The starting design is a 73-residue minibinder set against the C-terminal domain-containing histidine phosphotransferase ChpT protein from Rhodosalinus.

Target sequence: MLDCTCPTPQSGRSGWRTSMPGSRSALRSFMSVVPDTVAPEPSAELAALIGARICHDLVSPVGAIANGLELLSLEGGAASGPELQLVAESCASAQSRLAFFRVAFGARAGAEALSASEAARLAQGYLGDTQLDLDWTVTAAVARAEAQLAFLGVMCAEATLPRGGALRVAREDGRWRLTAEGPRILADTAGWELLQGAKAPEPGDVPPAQVEFVLLALLATQSGRSPEAALESESLRLTI

Starting design: MIEKTFNFEVSNERDKRRFLRFFRIFTRKFGLDVSLTLEELERKLASAEDGILVLPYKTKKGRFSLRVRETER

Modelled complex:
């Protein structure tokens, strides 16, 4: 009979949070020995997923422009109000989504801050022809790296509310708070498992349509954050 | 007689509503007494083989098809 009782490592104690050393040498030593599974370099696979998402979001409005112009040509040339309106609105939709993606998928360093009104306009433009009503409550200017995190969160919320609803974006205690309500919450996905910490963020672990989830997880972790999500039958709260 | 196929790709409700706006313009332009709601479109796409729905219409100007391919988001 094996009578071996080994102590289980217990690590619930966390008094070290307030003990960041004043010594630069000690801090560097501590940081260098801590395993970091949260900062993998972007892979060619992630780049392909981002590219596919951008192209995919443009296919529909660009196709509508092409089809609207073709339908107009069947009349023998005179412009018509409804066809031209469809073309104009589809062009505006494509432009709005591109402007949003330049922040959501753009470079983090060196970019100028966005005013609160600019950030709100970009997020509203991304959501403009959806059934999701945006309430952007932030009134301060937003650093570009912060806007990127918020915009990726907006994309995650949109993906989670396929039948629309309401989305509120706020900034509380230096963190982003996104709260959404709607008749249908699509939360049982690989992307939400990543954001809830169920597995390490790897680009190959999500379908291409969920690239915003893996990118948000990677960038938030790189910024020293751990996103928190609470998902219920008709509501979502994401804290970044 | 003209034969033309208008191709669409949709992956979410926004894309489907954009298609439905084209559908309304198209049917009004050719005097077709046909309507299509989002719910009906989704049912037709769900039953379509390989996610490809083809809606053929005969008009005085020709035969037209609206081909809608549903893709994953």
């Amino acid at each position: 009979m094996l009578d071996c009782t080994c102590p289980t490592p217990q690590s619930g104690r966390s008094g070290w949070r307030t003990s960041m050393p004043g010594s630069r040498s000690a801090l560097r030593s501590f940081m260098s020995v801590v395993p970091d599974t949260v900062a993998p370099e972007p892979s060619a696979e992630l780049a392909a997923l981002i590219g596919a998402r951008i192209c995919h979001d443009l296919v529909s409005p660009v196709g509508a422009i092409a089809n609207g112009l073709e339908l107009l040509s069947l009349e023998g040339g005179a412009a018509s109000g409804p066809e031209l309106q469809l073309v104009a609105e589809s062009c505006a939709s494509a432009q709005s989504r591109l402007a949003f993606f330049r922040v959501a998928f753009g470079a983090r360093a060196g970019a100028e801050a966005l005013s609160a009104s600019e950030a709100a306009r970009l997020a509203q433009g991304y959501l403009g022809d959806t059934q999701l009503d945006l309430d952007w409550t932030v009134t301060a200017a937003v650093a570009r790296a912060e806007a990127q995190l918020a915009f990726l969160g907006v994309m995650c919320a949109e993906a989670t509310l396929p039948r629309g609803g309401a989305l509120r974006v706020a900034r509380e205690d230096g963190r982003w708070r996104l709260t959404a309500e709607g008749p249908r919450i699509l939360a049982d996905t690989a992307g939400w498992e990543l954001l809830q910490g169920a597995k390490a963020p790897e680009p190959g672990d999500v379908p291409p349509a969920q690239v915003e989830f893996v990118l948000l997880a990677l960038l938030a972790t790189q910024s020293g954050r751990s996103p928190e999500a609470a998902l219920e039958s008709e509501s979502l709260r994401l804290t970044i | 007689m003209i034969e033309k196929t208008f191709n669409f790709e949709v992956s979410n409700e926004r894309d489907k509503r954009r298609f439905l706006r084209f559908f309304r313009i198209f049917t009004r332009k050719f005097g077709l007494d046909v309507s299509l709601t989002l719910e009906e479109l989704e049912r037709k796409l769900a039953s379509a083989e390989d996610g490809i729905l083809v809606l053929p219409y005969k008009t005085k100007k020709g035969r037209f098809s609206l081909r809608v391919r549903e893709t994953e988001r």

The binder lays its first helix and first strand along a largely helical face of the target. In the middle, its Phe6, Phe22, Phe26 and Phe30 gather around the target's Leu71. Toward one end, its Arg14 and Arg18 form salt bridges with the target's Asp129, while its Glu13 and Glu42 pair with the target's Arg163. Toward the other, its Lys29 meets the target's Glu75 and Glu83.

All structures and effects on binding described here come from computation, not experiment. Each variant is made from, and compared with, the best design so far, called the working design.

## Variant 1: position 30

What does F30W do to the interaction with the target?

It is predicted to loosen it. Phe30, in the binder's first helix, rests against the target's Leu71, whereas Trp30 only grazes Leu71 and Leu74. The larger indole ring probably cannot settle where the phenyl ring does, so the added bulk brings poorer packing. The working design keeps Phe30.

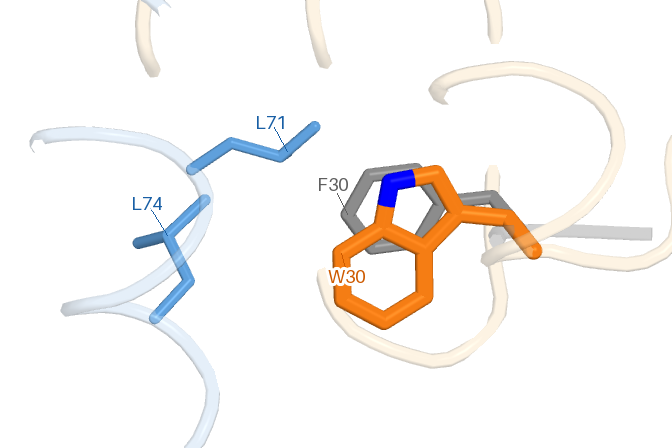
F30W beside the target's Leu71 and Leu74, with the old side chain in gray, the new one in orange and target residues in blue. Here and below, any dashes link polar atoms that lie close in one sampled model; only those that persist from model to model count as bonds in the text.

## Variant 2: position 4

Does K4H make the binder–target association less stable?

No, predicted stability is about the same. Lys4, on the binder's first strand, both lies against the target's Glu70 and forms a salt bridge with it. His4 keeps the packing but loses the bridge, which suggests that this charge pair contributes little. With nothing gained, Lys4 stays.

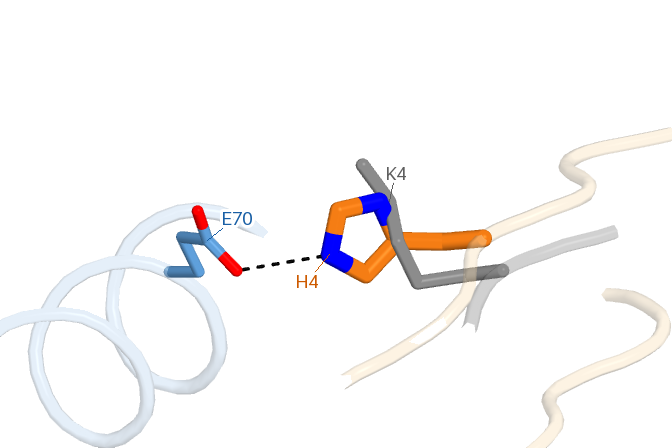
K4H beside the target's Glu70.

## Variant 3: position 47

Does S47A disrupt the binder's association with the target?

No, the modelled association is essentially unaffected. Position 47 is in the binder's second helix, and neither serine nor alanine there makes lasting contact with the target, so removing the hydroxyl costs the interface nothing apparent. The edit is not kept.

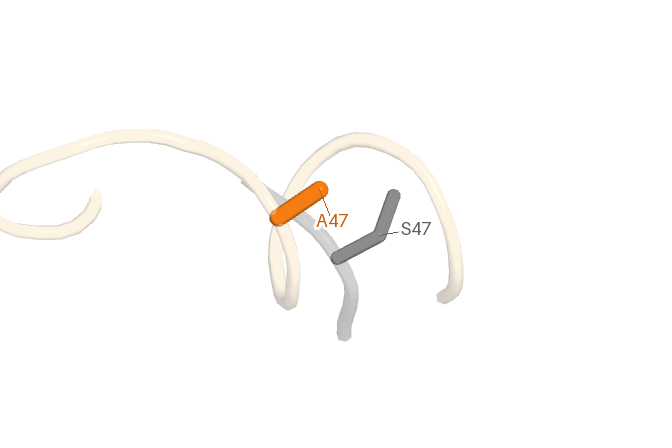
S47A, with no target residue near enough to be drawn.

## Variant 4: positions 8 and 13

What does F8W/E13D do to the interaction?

Nothing notable; the predicted interaction holds. On the binder's first strand, Phe8 leans on the target's Asn67, and Trp8 extends that contact to Ala64. In the first helix, Asp13 is shorter than Glu13 but still forms the salt bridge with the target's Arg163. Both edits may be harmless, or a gain from one may offset a loss from the other. The working design is unchanged.

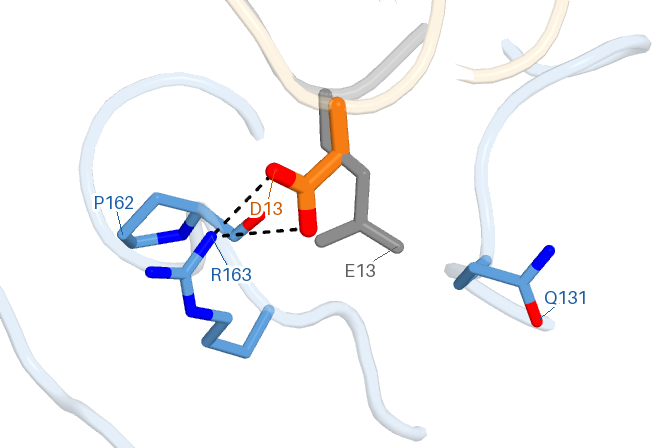
E13D near the target's Gln131, Pro162 and Arg163.

## Variant 5: positions 26 and 29

Does F26M/K29F make the association less stable?

Yes, it is predicted to be far less stable. In the working design, both first-helix residues touch the target's Leu71, and Lys29 also forms salt bridges with Glu75 and Glu83. The variant cannot be placed reliably on the target, so its new contacts are unknown. Losing a ring beside Leu71 and losing a positive charge between acidic residues are both plausible causes, and the pair cannot separate them. Neither edit is kept.

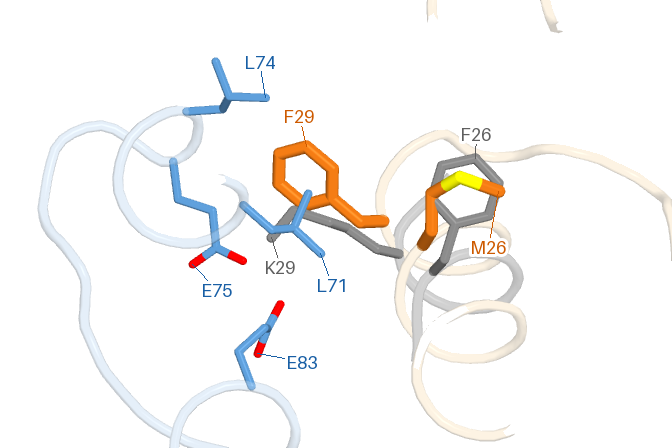
F26M/K29F near the target's Leu71, Leu74, Glu75 and Glu83.

## Variant 6: position 18

Does R18Y disrupt association with the target?

No, it is predicted to promote association greatly. Arg18, in the binder's first helix, packs against the target's Pro61 and Ala64, hydrogen-bonds to Ser60 and Ser93, and forms a salt bridge with Asp129. Tyr18 lays its ring against Ser60, Pro61, Ala64 and Asp129, and hydrogen-bonds to Ser93 and Asp129. The site seems to suit a broad, rigid ring with a polar tip better than a flexible, charged chain.

Elsewhere, the binder's Arg14 gives up a salt bridge with the target's Glu158 and gains a hydrogen bond to the backbone of Asp57. The binder's Thr71 and Arg73 lose hydrogen bonds to the target's His56 and Ala209, respectively. R18Y enters the working design.

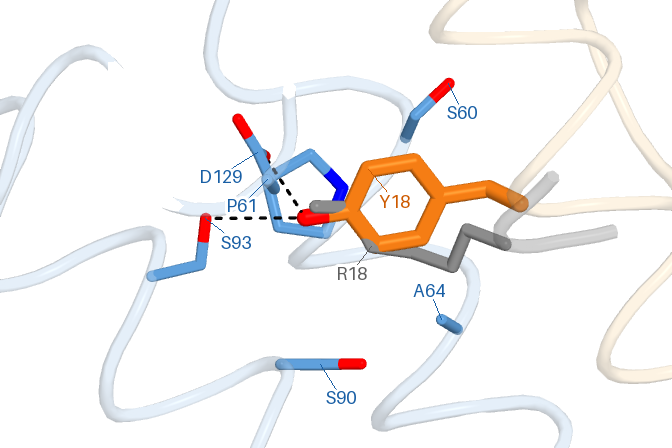
R18Y among the target's Ser60, Pro61, Ala64, Ser93 and Asp129.

## Variant 7: position 22

What does F22H do to the interaction?

It is predicted to loosen it severely. Phe22 projects from the binder's first helix onto the target's Asn67, Leu71 and Leu86. With His22, no dependable bound arrangement emerges. Histidine is aromatic too, but smaller and more polar, and it is probably a poor partner for the leucines at the center of this interface. Phe22 stays.

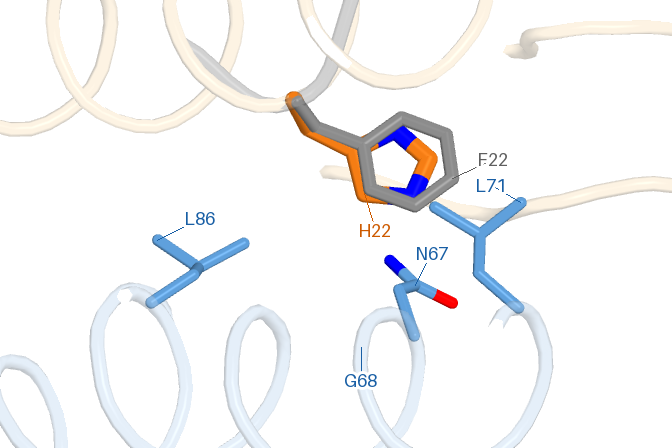
F22H near the target's Asn67, Gly68, Leu71 and Leu86.

## Variant 8: positions 2 and 8

Does I2V/F8D make the association less stable?

No, computed stability is about the same. Both edits are on the binder's first strand. Ile2 packs against the target's Leu74, which the shorter Val2 hardly reaches. Asp8 replaces the ring contact of Phe8 with a hydrogen bond to the target's Asn67.

The binder also loses the backbone hydrogen bond from Asn7 to Asn67, the bond from Tyr18 to Ser93, and the packing of Phe22 on Leu86. The new polar contact may compensate, but the contacts do not fully explain why so little changes. Neither edit is adopted.

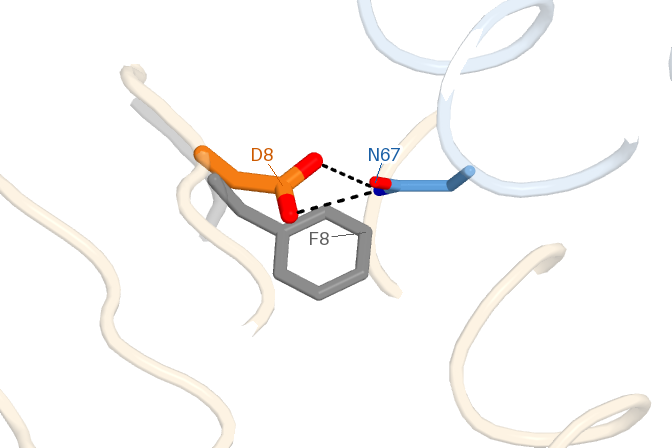
F8D beside the target's Asn67.

## Variant 9: position 13

Does E13K disrupt association with the target?

Yes, the predicted disruption is large. The binder's Glu13 lies along the target's Arg163 and forms a salt bridge with it, whereas Lys13 merely brushes Pro162. The binder's Glu42 also loses its bridge to Arg163, and Tyr18 shifts its packing from the target's Asp129 toward Ser90. Since aspartate at position 13 keeps the bridge in variant 4, the likely problem is a positive charge facing an arginine. Glu13 is retained.

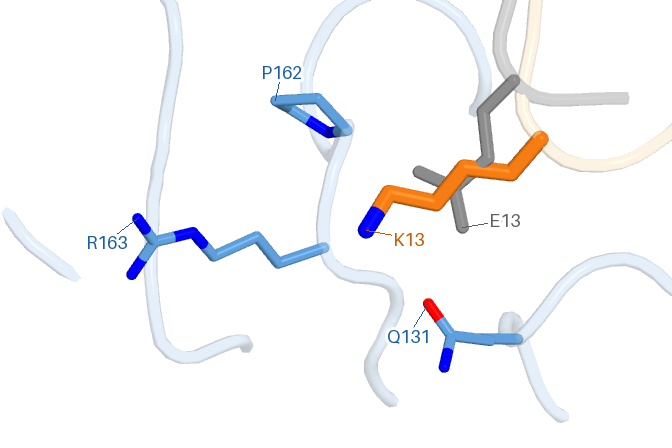
E13K near the target's Gln131, Pro162 and Arg163.

## Variant 10: position 15

What does D15T do to the interaction?

It loosens the modelled interaction greatly. In the working design, Asp15 of the first helix hydrogen-bonds to the target's Ser60. Thr15 still touches Ser60 but makes no such bond. The binder's Glu9 gains a backbone hydrogen bond to Ser60 and Tyr18 gains contact with Ser90, without making up the loss. A carboxylate probably suits this serine better than a short, branched side chain does. Asp15 stays.

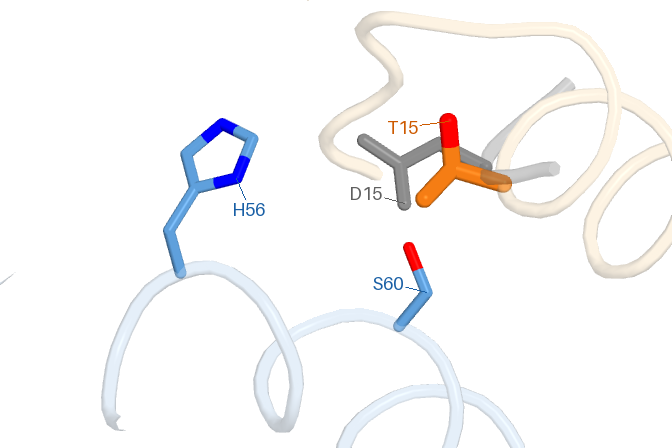
D15T near the target's His56 and Ser60.

## Variant 11: position 18

Does Y18M make the association less stable?

Yes, it is expected to be much less stable. Met18 packs against the target's Pro61, Ala64 and Ser90, but lacks tyrosine's contact with Ser60 and its hydrogen bonds to Ser93 and Asp129. The binder's Arg14 loses its links to Asp57 and Asp129, and Ser11 loses its bond to His56.

New hydrogen bonds, from Arg14 to the backbone of the target's Tyr126 and from Thr71 and Glu72 to His56, do not compensate. Hydrophobic packing alone appears insufficient at this partly polar site, and Tyr18 remains.

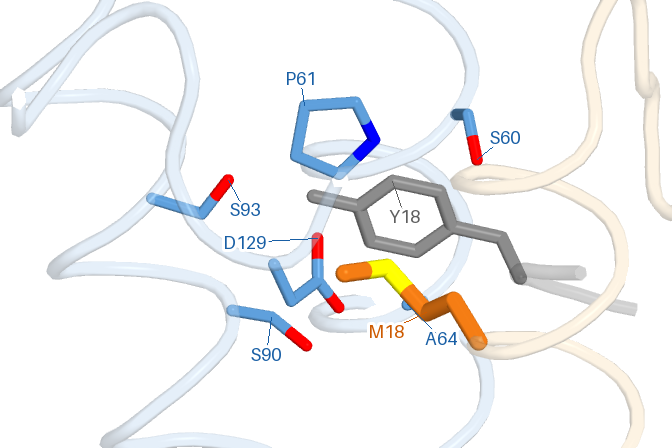
Y18M among the target's Ser60, Pro61, Ala64, Ser90, Ser93 and Asp129.

## Variant 12: position 8

Does F8L disrupt association with the target?

Yes, the computed association is weakened. The binder's Phe8 lies against the target's Asn67, while Leu8 scarcely touches it. Tryptophan and aspartate, each tried alongside another edit, both keep hold of Asn67, by packing and by hydrogen bonding respectively. Leucine does neither well, which may account for the loss. The edit is dropped.

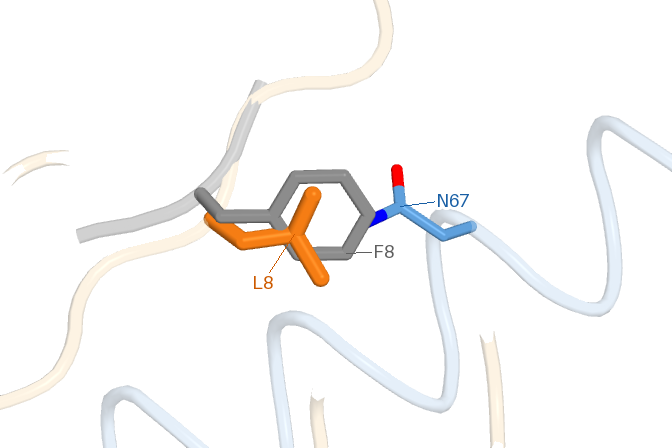
F8L beside the target's Asn67.

## Variant 13: positions 8 and 71

What does F8W/T71I do to the interaction?

It is predicted to tighten it. Trp8 covers the target's Ala64 as well as Asn67, and the binder's Lys4 gains contact with Leu74. At binder position 71, on the third strand, neither threonine nor isoleucine keeps in contact with the target.

The wider ring is a tempting explanation, but F8W brings no net gain in variant 4, with a different partner edit and Arg18 still present. An indirect effect of Ile71 is also possible, so the credit belongs to the pair. Both edits join the working design.

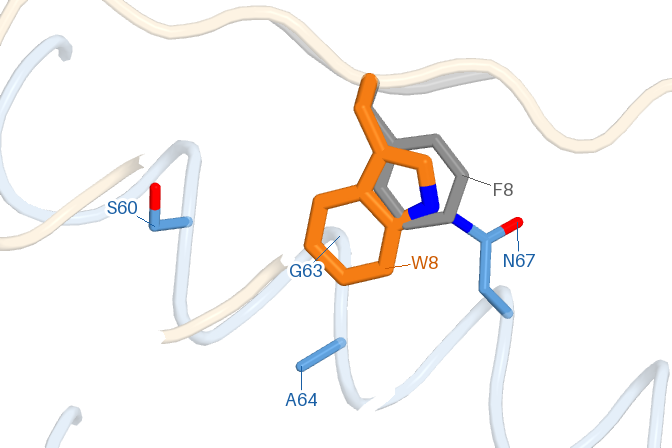
F8W near the target's Ser60, Gly63, Ala64 and Asn67.

## Variant 14: positions 18 and 42

Does Y18L/E42H make the association less stable?

Yes, predicted stability falls. Leu18 still packs against the target's Ser60 and Ala64, but loses Pro61 and both the packing and the hydrogen bond with Asp129. In the binder's second helix, His42 no longer makes the salt bridge that Glu42 forms with the target's Arg163.

Elsewhere, the binder's Asp15 gains packing on Ser60, Glu72 gains a backbone bond to His56, and Lys4 leaves Leu74. Either edit could be responsible for the decline, and neither is kept.

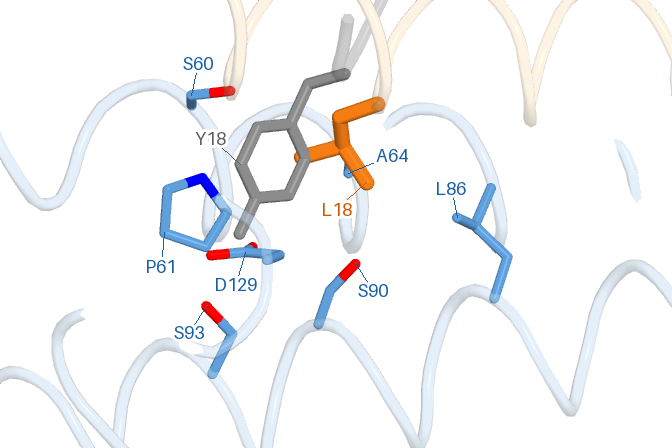
Y18L among the target's Ser60, Pro61, Ala64 and Asp129.

## Variant 15: position 61

Does K61E disrupt association with the target?

No, association is predicted to improve. Lys61, in a binder loop, only skims the target's Glu75, and Glu61 has no persistent contact with the target. The binder's Lys4 also loses its packing on Leu74. These contacts do not explain the gain, and charge pairing with Glu75 would suggest the opposite result. K61E is carried into the working design.

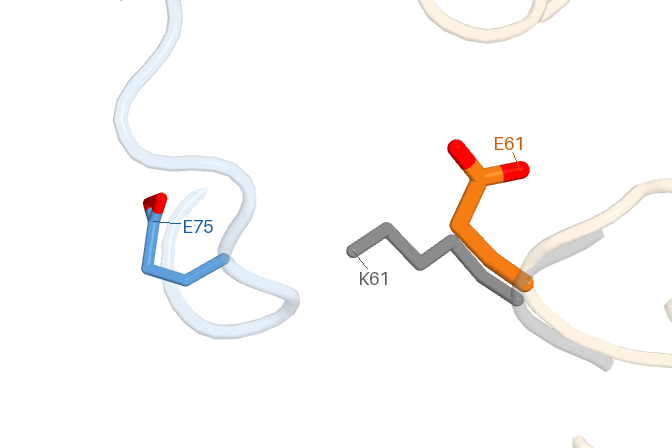
K61E near the target's Glu75.

## Variant 16: positions 7 and 18

What does N7R/Y18M do to the interaction?

It is predicted to loosen it sharply. Arg7, on the binder's first strand, keeps the hydrogen bond that Asn7 makes to the target's Asn67, as a bond made through the backbone can. Met18 retains only Ala64 among tyrosine's contacts. The binder's Glu13 also loses its packing on Arg163, Arg14 its bond to Asp57, and Arg17 its contact with Gln131.

Y18M alone causes a large predicted loss in variant 11, so it is the likely cause here, though N7R is untested by itself. Both edits are left out.

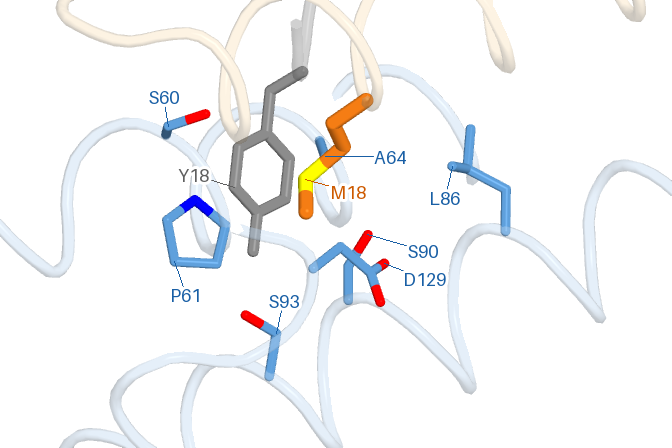
Y18M near the target's Ser60, Pro61, Ala64 and Asp129.

## What this target wants

The best design overall is variant 15, which carries F8W/R18Y/K61E/T71I and is predicted to bind far better than the start, with a confidently modelled interface.

Final design: MIEKTFNWEVSNERDKRYFLRFFRIFTRKFGLDVSLTLEELERKLASAEDGILVLPYKTKEGRFSLRVREIER

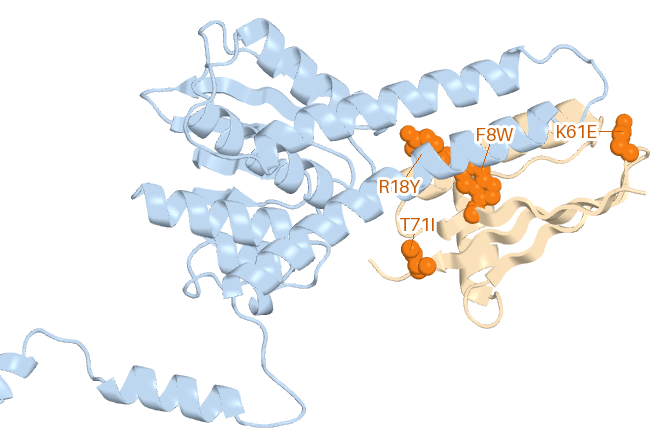
The whole final complex, with the target in pale blue, the binder in pale orange and the side chains that differ from the start as orange spheres.

The predictions favor an interface carried mainly by the binder's first helix. Position 18 does best with tyrosine, whose ring covers the target's Ser60, Pro61 and Ala64 while its hydroxyl reaches Asp129. Phenylalanine is favored at binder positions 22 and 30, around the target's Leu71. Phe26 and Lys29 are best retained too, although they are tested only together.

Among polar contacts, the predictions favor an acidic residue at binder position 13, facing the target's Arg163, and aspartate at 15, bonded to Ser60. On the first strand, position 8 should engage the target's Asn67, as tryptophan does in the best design. Ile71 and Glu61 accompany predicted gains without steady target contacts, so they offer no clear chemical rule, while binder positions 2, 4 and 47 appear tolerant of the edits tried.

The predictions argue against a positive charge at binder position 13, threonine at 15, leucine at 8, a polar ring at 22, a bulkier ring at 30, and any replacement of Tyr18 that offers packing without a hydrogen bond.